Researcher: The target is an RNA helicase.

Target sequence: MKLQQTIQWVLDKLKSEGCLYQDDVVDYLVKNKIDEHLKENADGNLVLHTSVINAFRKVTEHTIVWVKPERYWRYRVPEDEPGREARG

Starting minibinder: SLSKEEKRREKNKKLAKEAIKEYKKIKKIRESGEKEKAKELAEDFLFYMYEKIDYGEEDDDDGGYYGKYYDDVLKVLDDIESKLWKIIQ

This is the structural model for those sequences.
Amino acid sequence: MKLQQTIQWVLDKLKSEGCLYQDDVVDYLVKNKIDEHLKENADGNLVLHTSVINAFRKVTEHTIVWVKPERYWRYRVPEDEPGREARG
Amino acid sequence: SLSKEEKRREKNKKLAKEAIKEYKKIKKIRESGEKEKAKELAEDFLFYMYEKIDYGEEDDDDGGYYGKYYDDVLKVLDDIESKLWKIIQ
């Protein structure tokens, strides 16, 4: 599966749901056996491949924020501070 | 010895030189009329490039998050990323 296809799925899902947990993206990729877009972190857990994370970040840099405590993405609102990370 | 920031900058600088060369190659292929080949190469290189870029942030499974501060080398990489995405679209 091409990188663009994975990013498009994530964008479409985010648009339809309004928010998107990182774990749900991992589950989708596992279920569909898209191993090239996954990796193991230092703890041995499956996480998104670095290339997927960075591509998503680039495509959404002005529109989406990462809510770190809950580990999900949502659309930016005017009340958000500058940057990609939102406070919980 | 070099600080963590200087080491990151040198790694990204090597990548930027590589990316400039690869972008020029892909652009020539696209201009020759081989648009599907150029898209393939651009996507493959974007995957590689994103794997190698060091934003100097905490955790690479951290939603890919980074703030606004980046140097002139990351600016070059950003510009190439944008150009490659335009080829893919």
């Amino acid at each position: 599966m091409k990188l663009q296809q994975t990013i498009q799925w994530v964008l479409d899902k985010l648009k339809s749901e309004g928010c998107l947990y990182q774990d749900d993206v991992v589950d989708y990729l596992v279920k569909n056996k898209i191993d090239e877009h996954l990796k193991e972190n230092a703890d041995g857990n499956l996480v998104l491949h670095t290339s997927v994370i960075n591509a998503f970040r680039k495509v959404t840099e002005h529109t989406i924020v990462w809510v770190k405590p809950e580990r999900y993405w949502r659309y930016r609102v005017p009340e958000d501070e500058p940057g990609r990370e939102a406070r919980g | 010895s070099l600080s963590k920031e200087e080491k990151r900058r040198e790694k990204n600088k090597k990548l930027a030189k590589e990316a400039i060369k690869e972008y020029k190659k892909i652009k020539k292929i696209r201009e020759s009329g081989e648009k599907e080949k150029a898209k393939e190469l651009a996507e493959d290189f974007l995957f590689y490039m994103y794997e190698k870029i060091d934003y100097g942030e905490e955790d690479d499974d951290d939603g890919g998050y980074y703030g606004k501060y980046y140097d002139d080398v990351l600016k070059v990489l950003d510009d190439i990323e944008s150009k490659l995405w335009k080829i893919i679209q």

Modeller: Every structure and outcome here is computed, and none is measured.

Researcher: Binder Asp62, in a loop, hydrogen-bonds to target Trp66 and forms a salt bridge with Lys68. Is D62E predicted to improve on the starting design?

Modeller: Yes, it is a predicted improvement and becomes the parent, the design that subsequent candidates build on. Glu62 keeps the bond to target Trp66 and rests against Lys68 without the salt bridge. Its extra reach may suit this site.

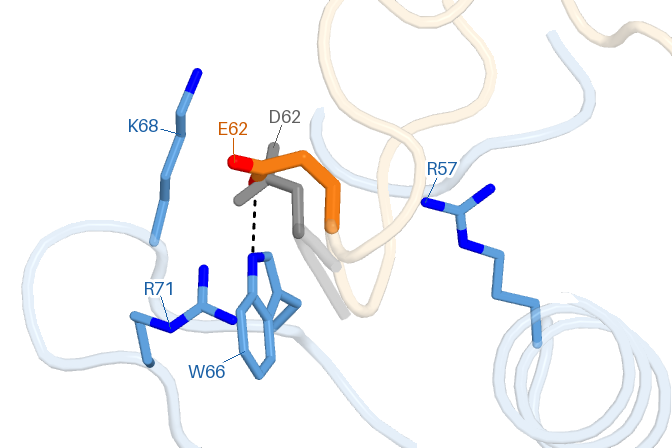
D62E, with the old side chain gray, the new one orange, and target Arg57, Trp66, Lys68 and Arg71 blue. The close-ups each come from a single predicted structure, whose polar contacts are dashed; the text follows the consensus of the predictions, so the two can differ.

Researcher: Binder Glu51, in helix 2, touches target His49, and its backbone bonds to Ser51. After E51I, does the binder attach better?

Modeller: No, it is predicted to attach far less well. No reliable bound arrangement emerges, so contacts cannot explain the loss.

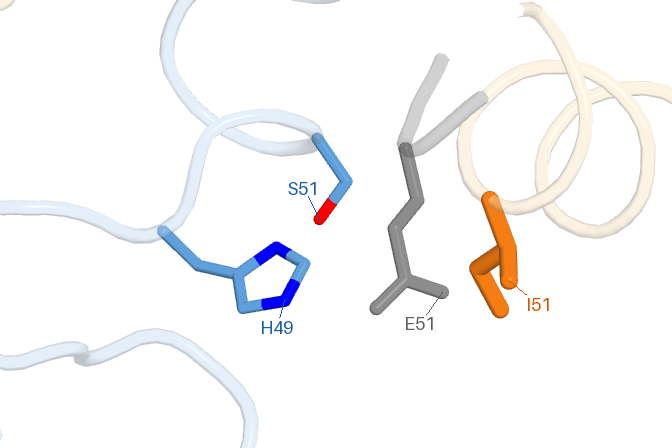
E51I beside target His49 and Ser51.

Researcher: Binder loop residue Asp60 forms a salt bridge with target Lys39. Would D60E give me a better binder?

Modeller: No, the prediction is an equivalent binder, so the parent stays. Glu60 makes the same bridge, suggesting that either acid's length will do.

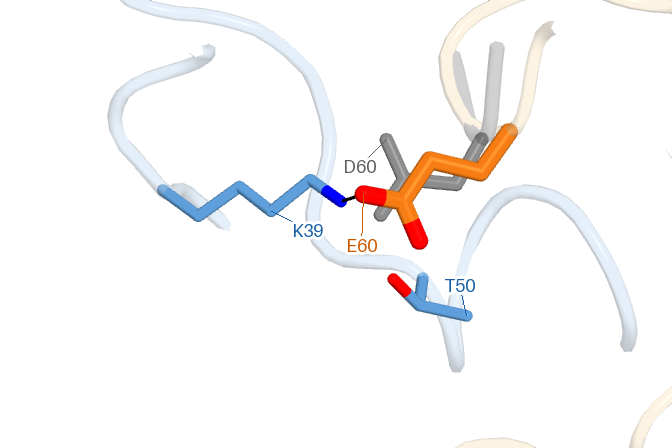
D60E with target Lys39 and Thr50.

Researcher: Binder Phe47, in helix 2, lies against target Leu3, His37, His49 and Ser51. Does F47L hurt binding?

Modeller: Yes, it hurts predicted binding. Leu47 reaches only target Leu3, and nearby binder backbone bonds to target Ser51 and Asn54 disappear. Leucine probably covers too little surface to replace the ring.

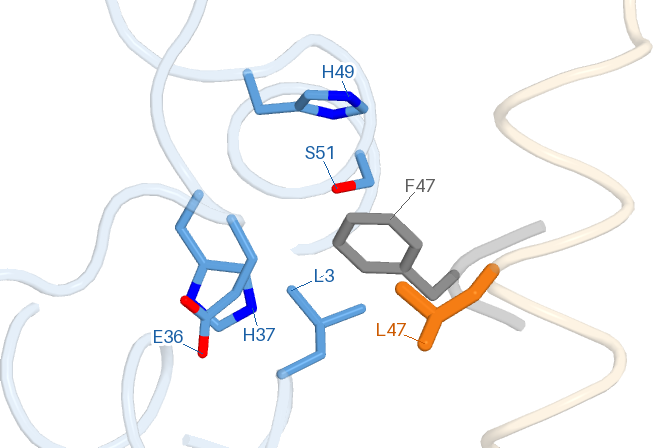
F47L among target Leu3, His37, His49 and Ser51.

Researcher: In helix 2, binder Tyr50 touches target Ser51, Asn54 and Ala55, while the backbone of binder loop residue Tyr65 bonds to target Arg57. Does Y50F with Y65A retain, exceed or fall short of the parent's binding?

Modeller: It exceeds it in the prediction, and both substitutions carry forward. The binder shifts, setting Phe50 against target Leu3, Asn54, Ala55 and Lys58, while Ala65 only grazes target Arg57 and Glu85. A ring without a hydroxyl may suit this partly nonpolar patch, but neither substitution can be credited alone.

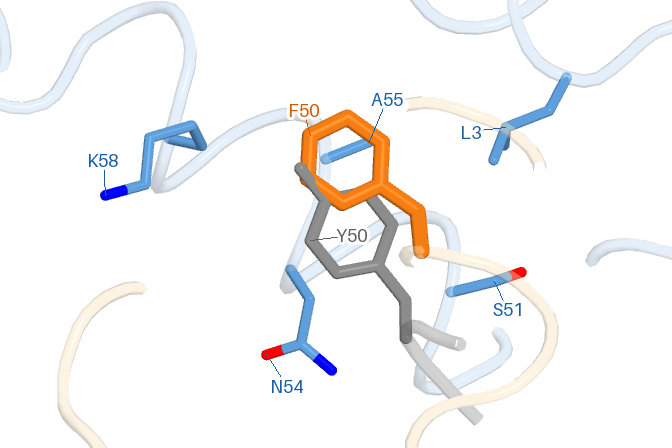
Y50F with target Leu3, Ser51, Asn54, Ala55 and Lys58.

Researcher: Binder Leu46, in helix 2, has no consistent contact with the target. Does the L46F candidate still hold on as well?

Modeller: Yes, and it is expected to hold even better, making it the new parent. Phe46 meets target Lys58 and Val59. The binder shifts again, its Glu43 bonding to target Gln4 and its Glu51 to the backbone of target Leu3. The larger ring plausibly spans a gap that leucine leaves open.

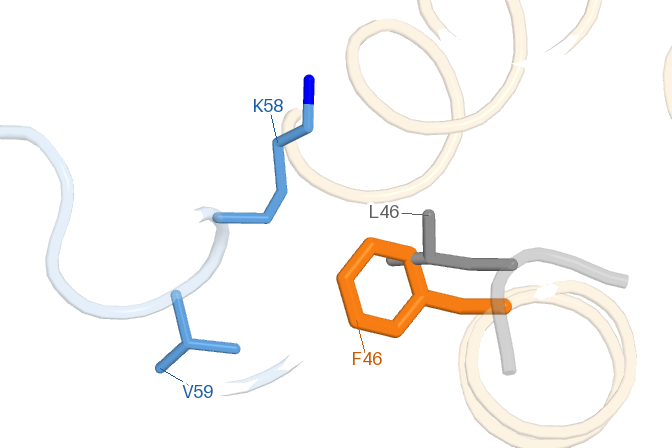
L46F beside target Lys58 and Val59.

Researcher: Binder Glu62 now contacts target Gln22, Ile53, Trp66 and Trp73, with salt bridges to Arg57 and Arg84. Is E62Q an improvement on the parent?

Modeller: No, it is predicted to be roughly equal, so Glu62 stays. Gln62 trades the bridges for hydrogen bonds to target Gln22 and the Leu48 backbone, and touches Val47 and Ile53. Taken with D62E, this suggests that length matters more here than charge.

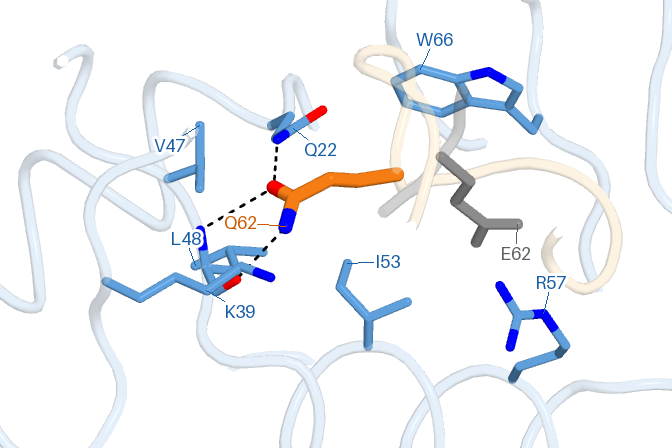
E62Q among target Gln22, Val47, Leu48, Ile53, Arg57 and Trp66.

Researcher: Binder Phe47 now sits against target Leu3, Gln4 and Ile7. After F47A, does the binder attach better?

Modeller: No, modelled attachment is far weaker, with no dependable placement on the target. A methyl group probably leaves this largely hydrophobic patch uncovered, in keeping with the milder loss from leucine.

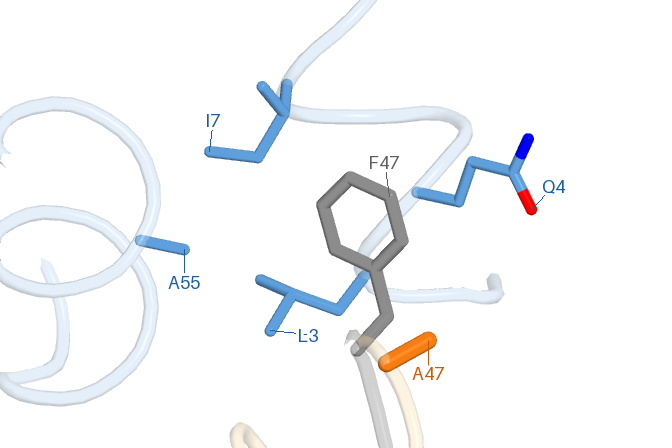
F47A laid onto the parent's pose, with target Leu3, Gln4, Ile7 and Ala55.

Researcher: Binder Phe50 contacts target Asn54, Ala55 and Lys58, and binder loop residue Gly63 just brushes target Thr50 and Ile53. Would F50T with G63W give me a better binder?

Modeller: No, a far worse one is predicted. In a shifted pose, Trp63 lies against target Ile53, Phe56, Arg57, Trp66 and Trp73, but Thr50 keeps only target Ala55. Losing the ring at 50, losing glycine's flexibility, or both may outweigh the added contacts.

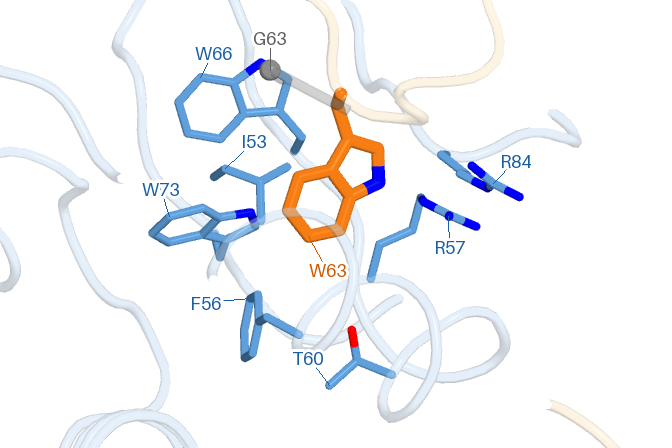
G63W with the parent laid onto the new pose, near target Ile53, Phe56, Arg57, Trp66 and Trp73.

Researcher: In binder helix 3, Glu81 skims target Lys58, and Ser82 hydrogen-bonds to it. Does E81D with S82E hurt binding?

Modeller: Yes, it hurts computed binding badly. Asp81 still hardly reaches target Lys58. Glu82 forms a salt bridge with that lysine but sits near target Glu61, and the binder loop loses contacts with target Ile53 and Trp66. Repulsion between the acids may contribute, though the substitutions' effects cannot be separated.

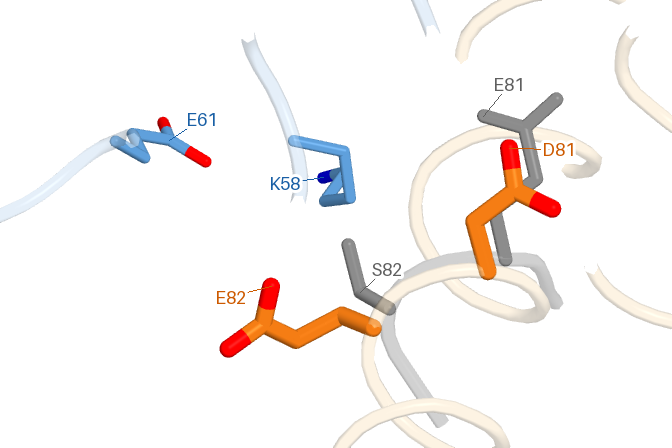
E81D and S82E beside target Lys58 and Glu61.

Researcher: Returning to binder Phe47, against target Leu3, Gln4 and Ile7, does F47Y retain, exceed or fall short of the parent's binding?

Modeller: It retains about the same predicted binding, and the parent keeps Phe47. Tyr47 touches the same residues. Given the leucine and alanine results, the aromatic ring seems to be what counts.

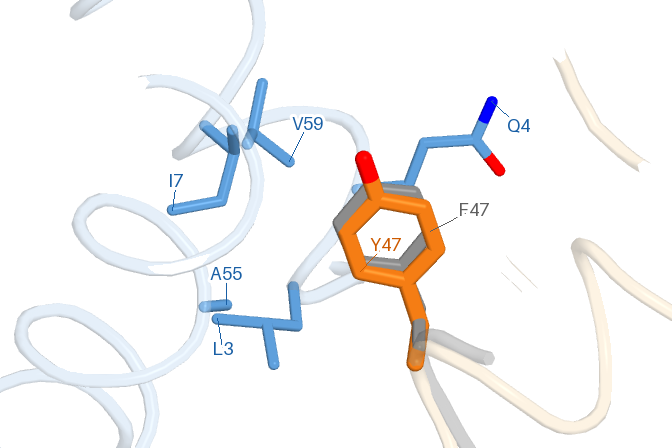
F47Y with target Leu3, Gln4, Ile7, Ala55 and Val59.

Researcher: Binder Asp44, in helix 2, grazes target Gln4, and binder Ser82 bonds to target Lys58. With D44L and S82E, does the candidate hold on as well as before?

Modeller: No, it is expected to hold less well. Leu44 scarcely meets target Met1, while Glu82 again pairs with target Lys58 close to Glu61. Both candidates containing S82E lose ground, which casts suspicion on that acid without isolating it.

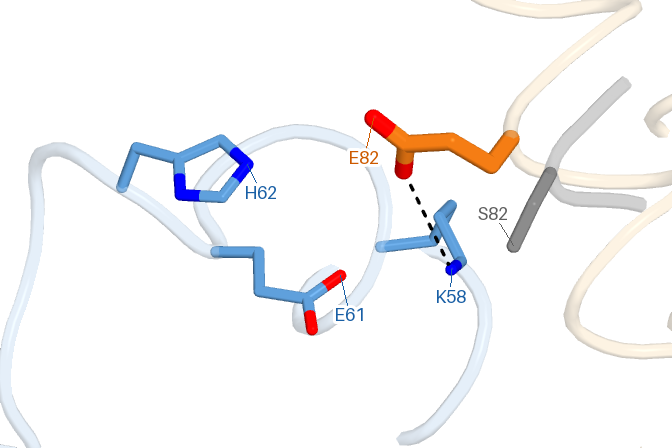
S82E near target Lys58, Glu61 and His62.

Researcher: Binder Asp60 now forms its salt bridge with target Arg57. Is D60E an improvement on this parent?

Modeller: No, the prediction is again roughly equal, and Asp60 stays. Glu60 has no lasting target contact, so that bridge may add little.

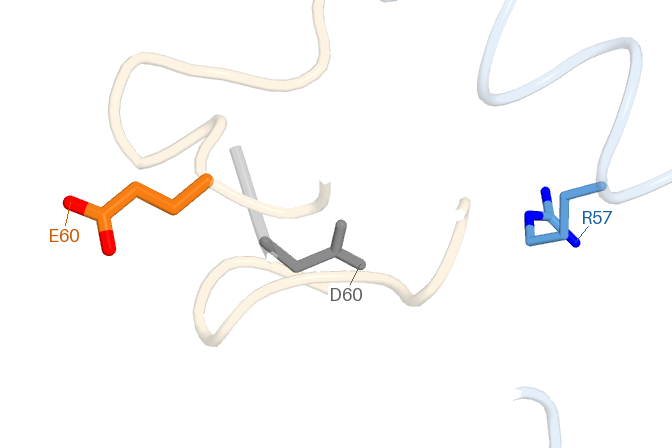
D60E beside target Arg57.

Researcher: Binder Glu81 only brushes target Lys58. After E81K, does the binder attach better?

Modeller: No, it is predicted to attach far less well, and its position becomes uncertain. A positive charge near target Lys58 could be repelled, but there are no trustworthy contacts to confirm that.

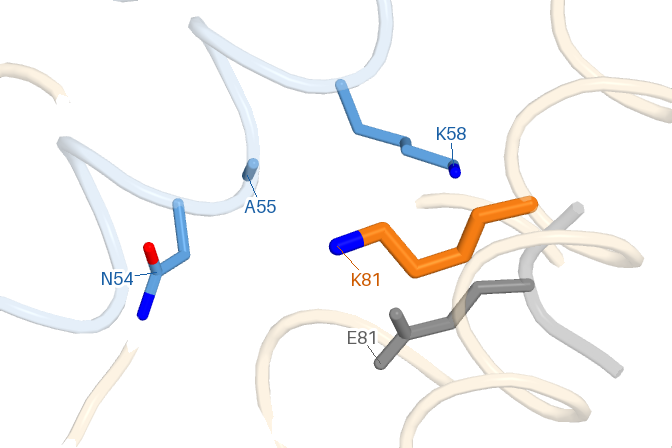
E81K with target Asn54, Ala55 and Lys58.

Researcher: Binder Glu51 rests on target Leu3 and hydrogen-bonds to its backbone. Would E51W give me a better binder?

Modeller: No, a far worse binder is predicted, with no settled binding geometry. Isoleucine and tryptophan differ in shape yet both fare badly, so the site may need glutamate's ability to accept hydrogen bonds.

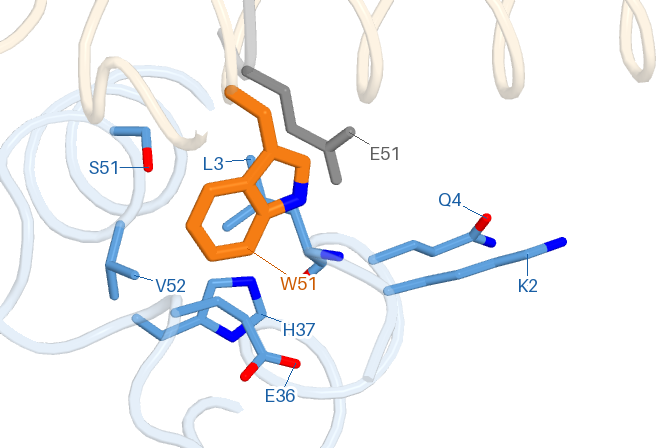
E51W laid onto the parent's pose, near target Lys2, Leu3, Gln4, His37 and Ser51.

Researcher: Binder Phe46 lies against target Lys58 and Val59, and binder Gly63 lightly touches target Thr50 and Ile53. Does F46Y with G63Q hurt binding?

Modeller: Yes, predicted binding falls sharply, leaving no reliable complex to inspect. The hydroxyl may fit poorly beside target Val59, or the loop may need glycine, which is also replaced in the G63W candidate. Either substitution could be responsible.

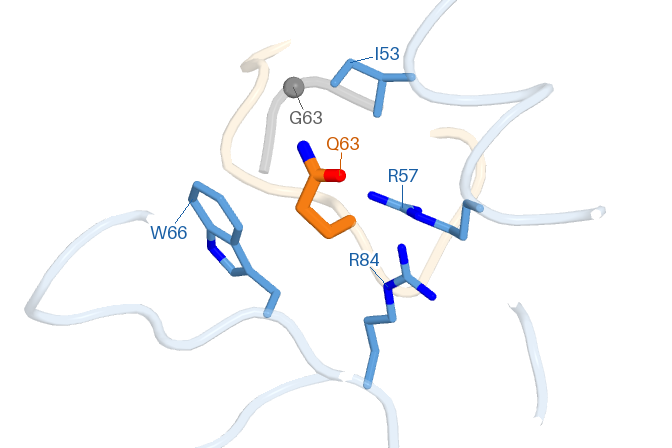
G63Q laid onto the parent's pose, with target Ile53, Arg57, Trp66 and Arg84.

Researcher: Which design is best overall?

Modeller: The one carrying D62E, Y50F, Y65A and L46F. It is predicted to bind far better than the start, with a confidently modelled interface.

Its sequence: SLSKEEKRREKNKKLAKEAIKEYKKIKKIRESGEKEKAKELAEDFFFYMFEKIDYGEEDDDEGGAYGKYYDDVLKVLDDIESKLWKIIQ

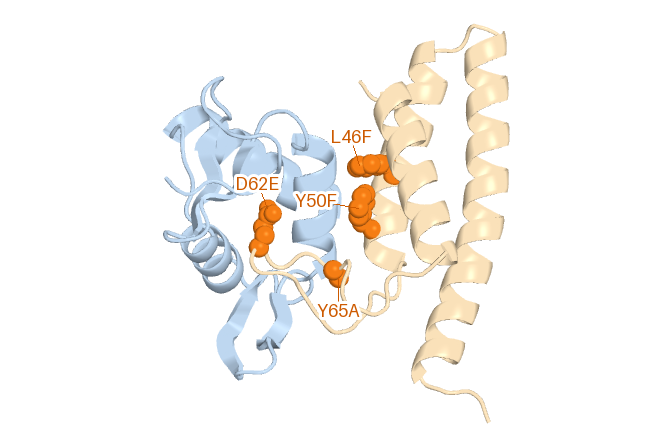
The whole final complex, with the target pale blue, the binder pale orange and side chains that differ from the start as orange spheres.

Researcher: What does this target want from a binder?

Modeller: The predictions favor an aromatic face on binder helix 2: Phe46 against target Lys58 and Val59, phenylalanine or tyrosine at 47 over target Leu3, Gln4 and Ile7, and Phe50 against target Asn54, Ala55 and Lys58. Flanking them, binder Glu43 and Glu51 hydrogen-bond to target Gln4 and the Leu3 backbone.

They also favor an acidic binder loop at 59 to 62, facing target Lys39, Arg57, Arg71 and Arg84, although either acid serves at 60 and glutamine matches glutamate at 62. From helix 3, binder Asp78 and Ser82 engage target Lys58, and binder Trp85 covers target Val59.

The predictions argue against smaller aliphatic residues at binder position 47, bulky hydrophobic ones at 51 and lysine at 81. Keeping binder Gly63 and Ser82 also looks prudent, though that evidence comes only from paired substitutions.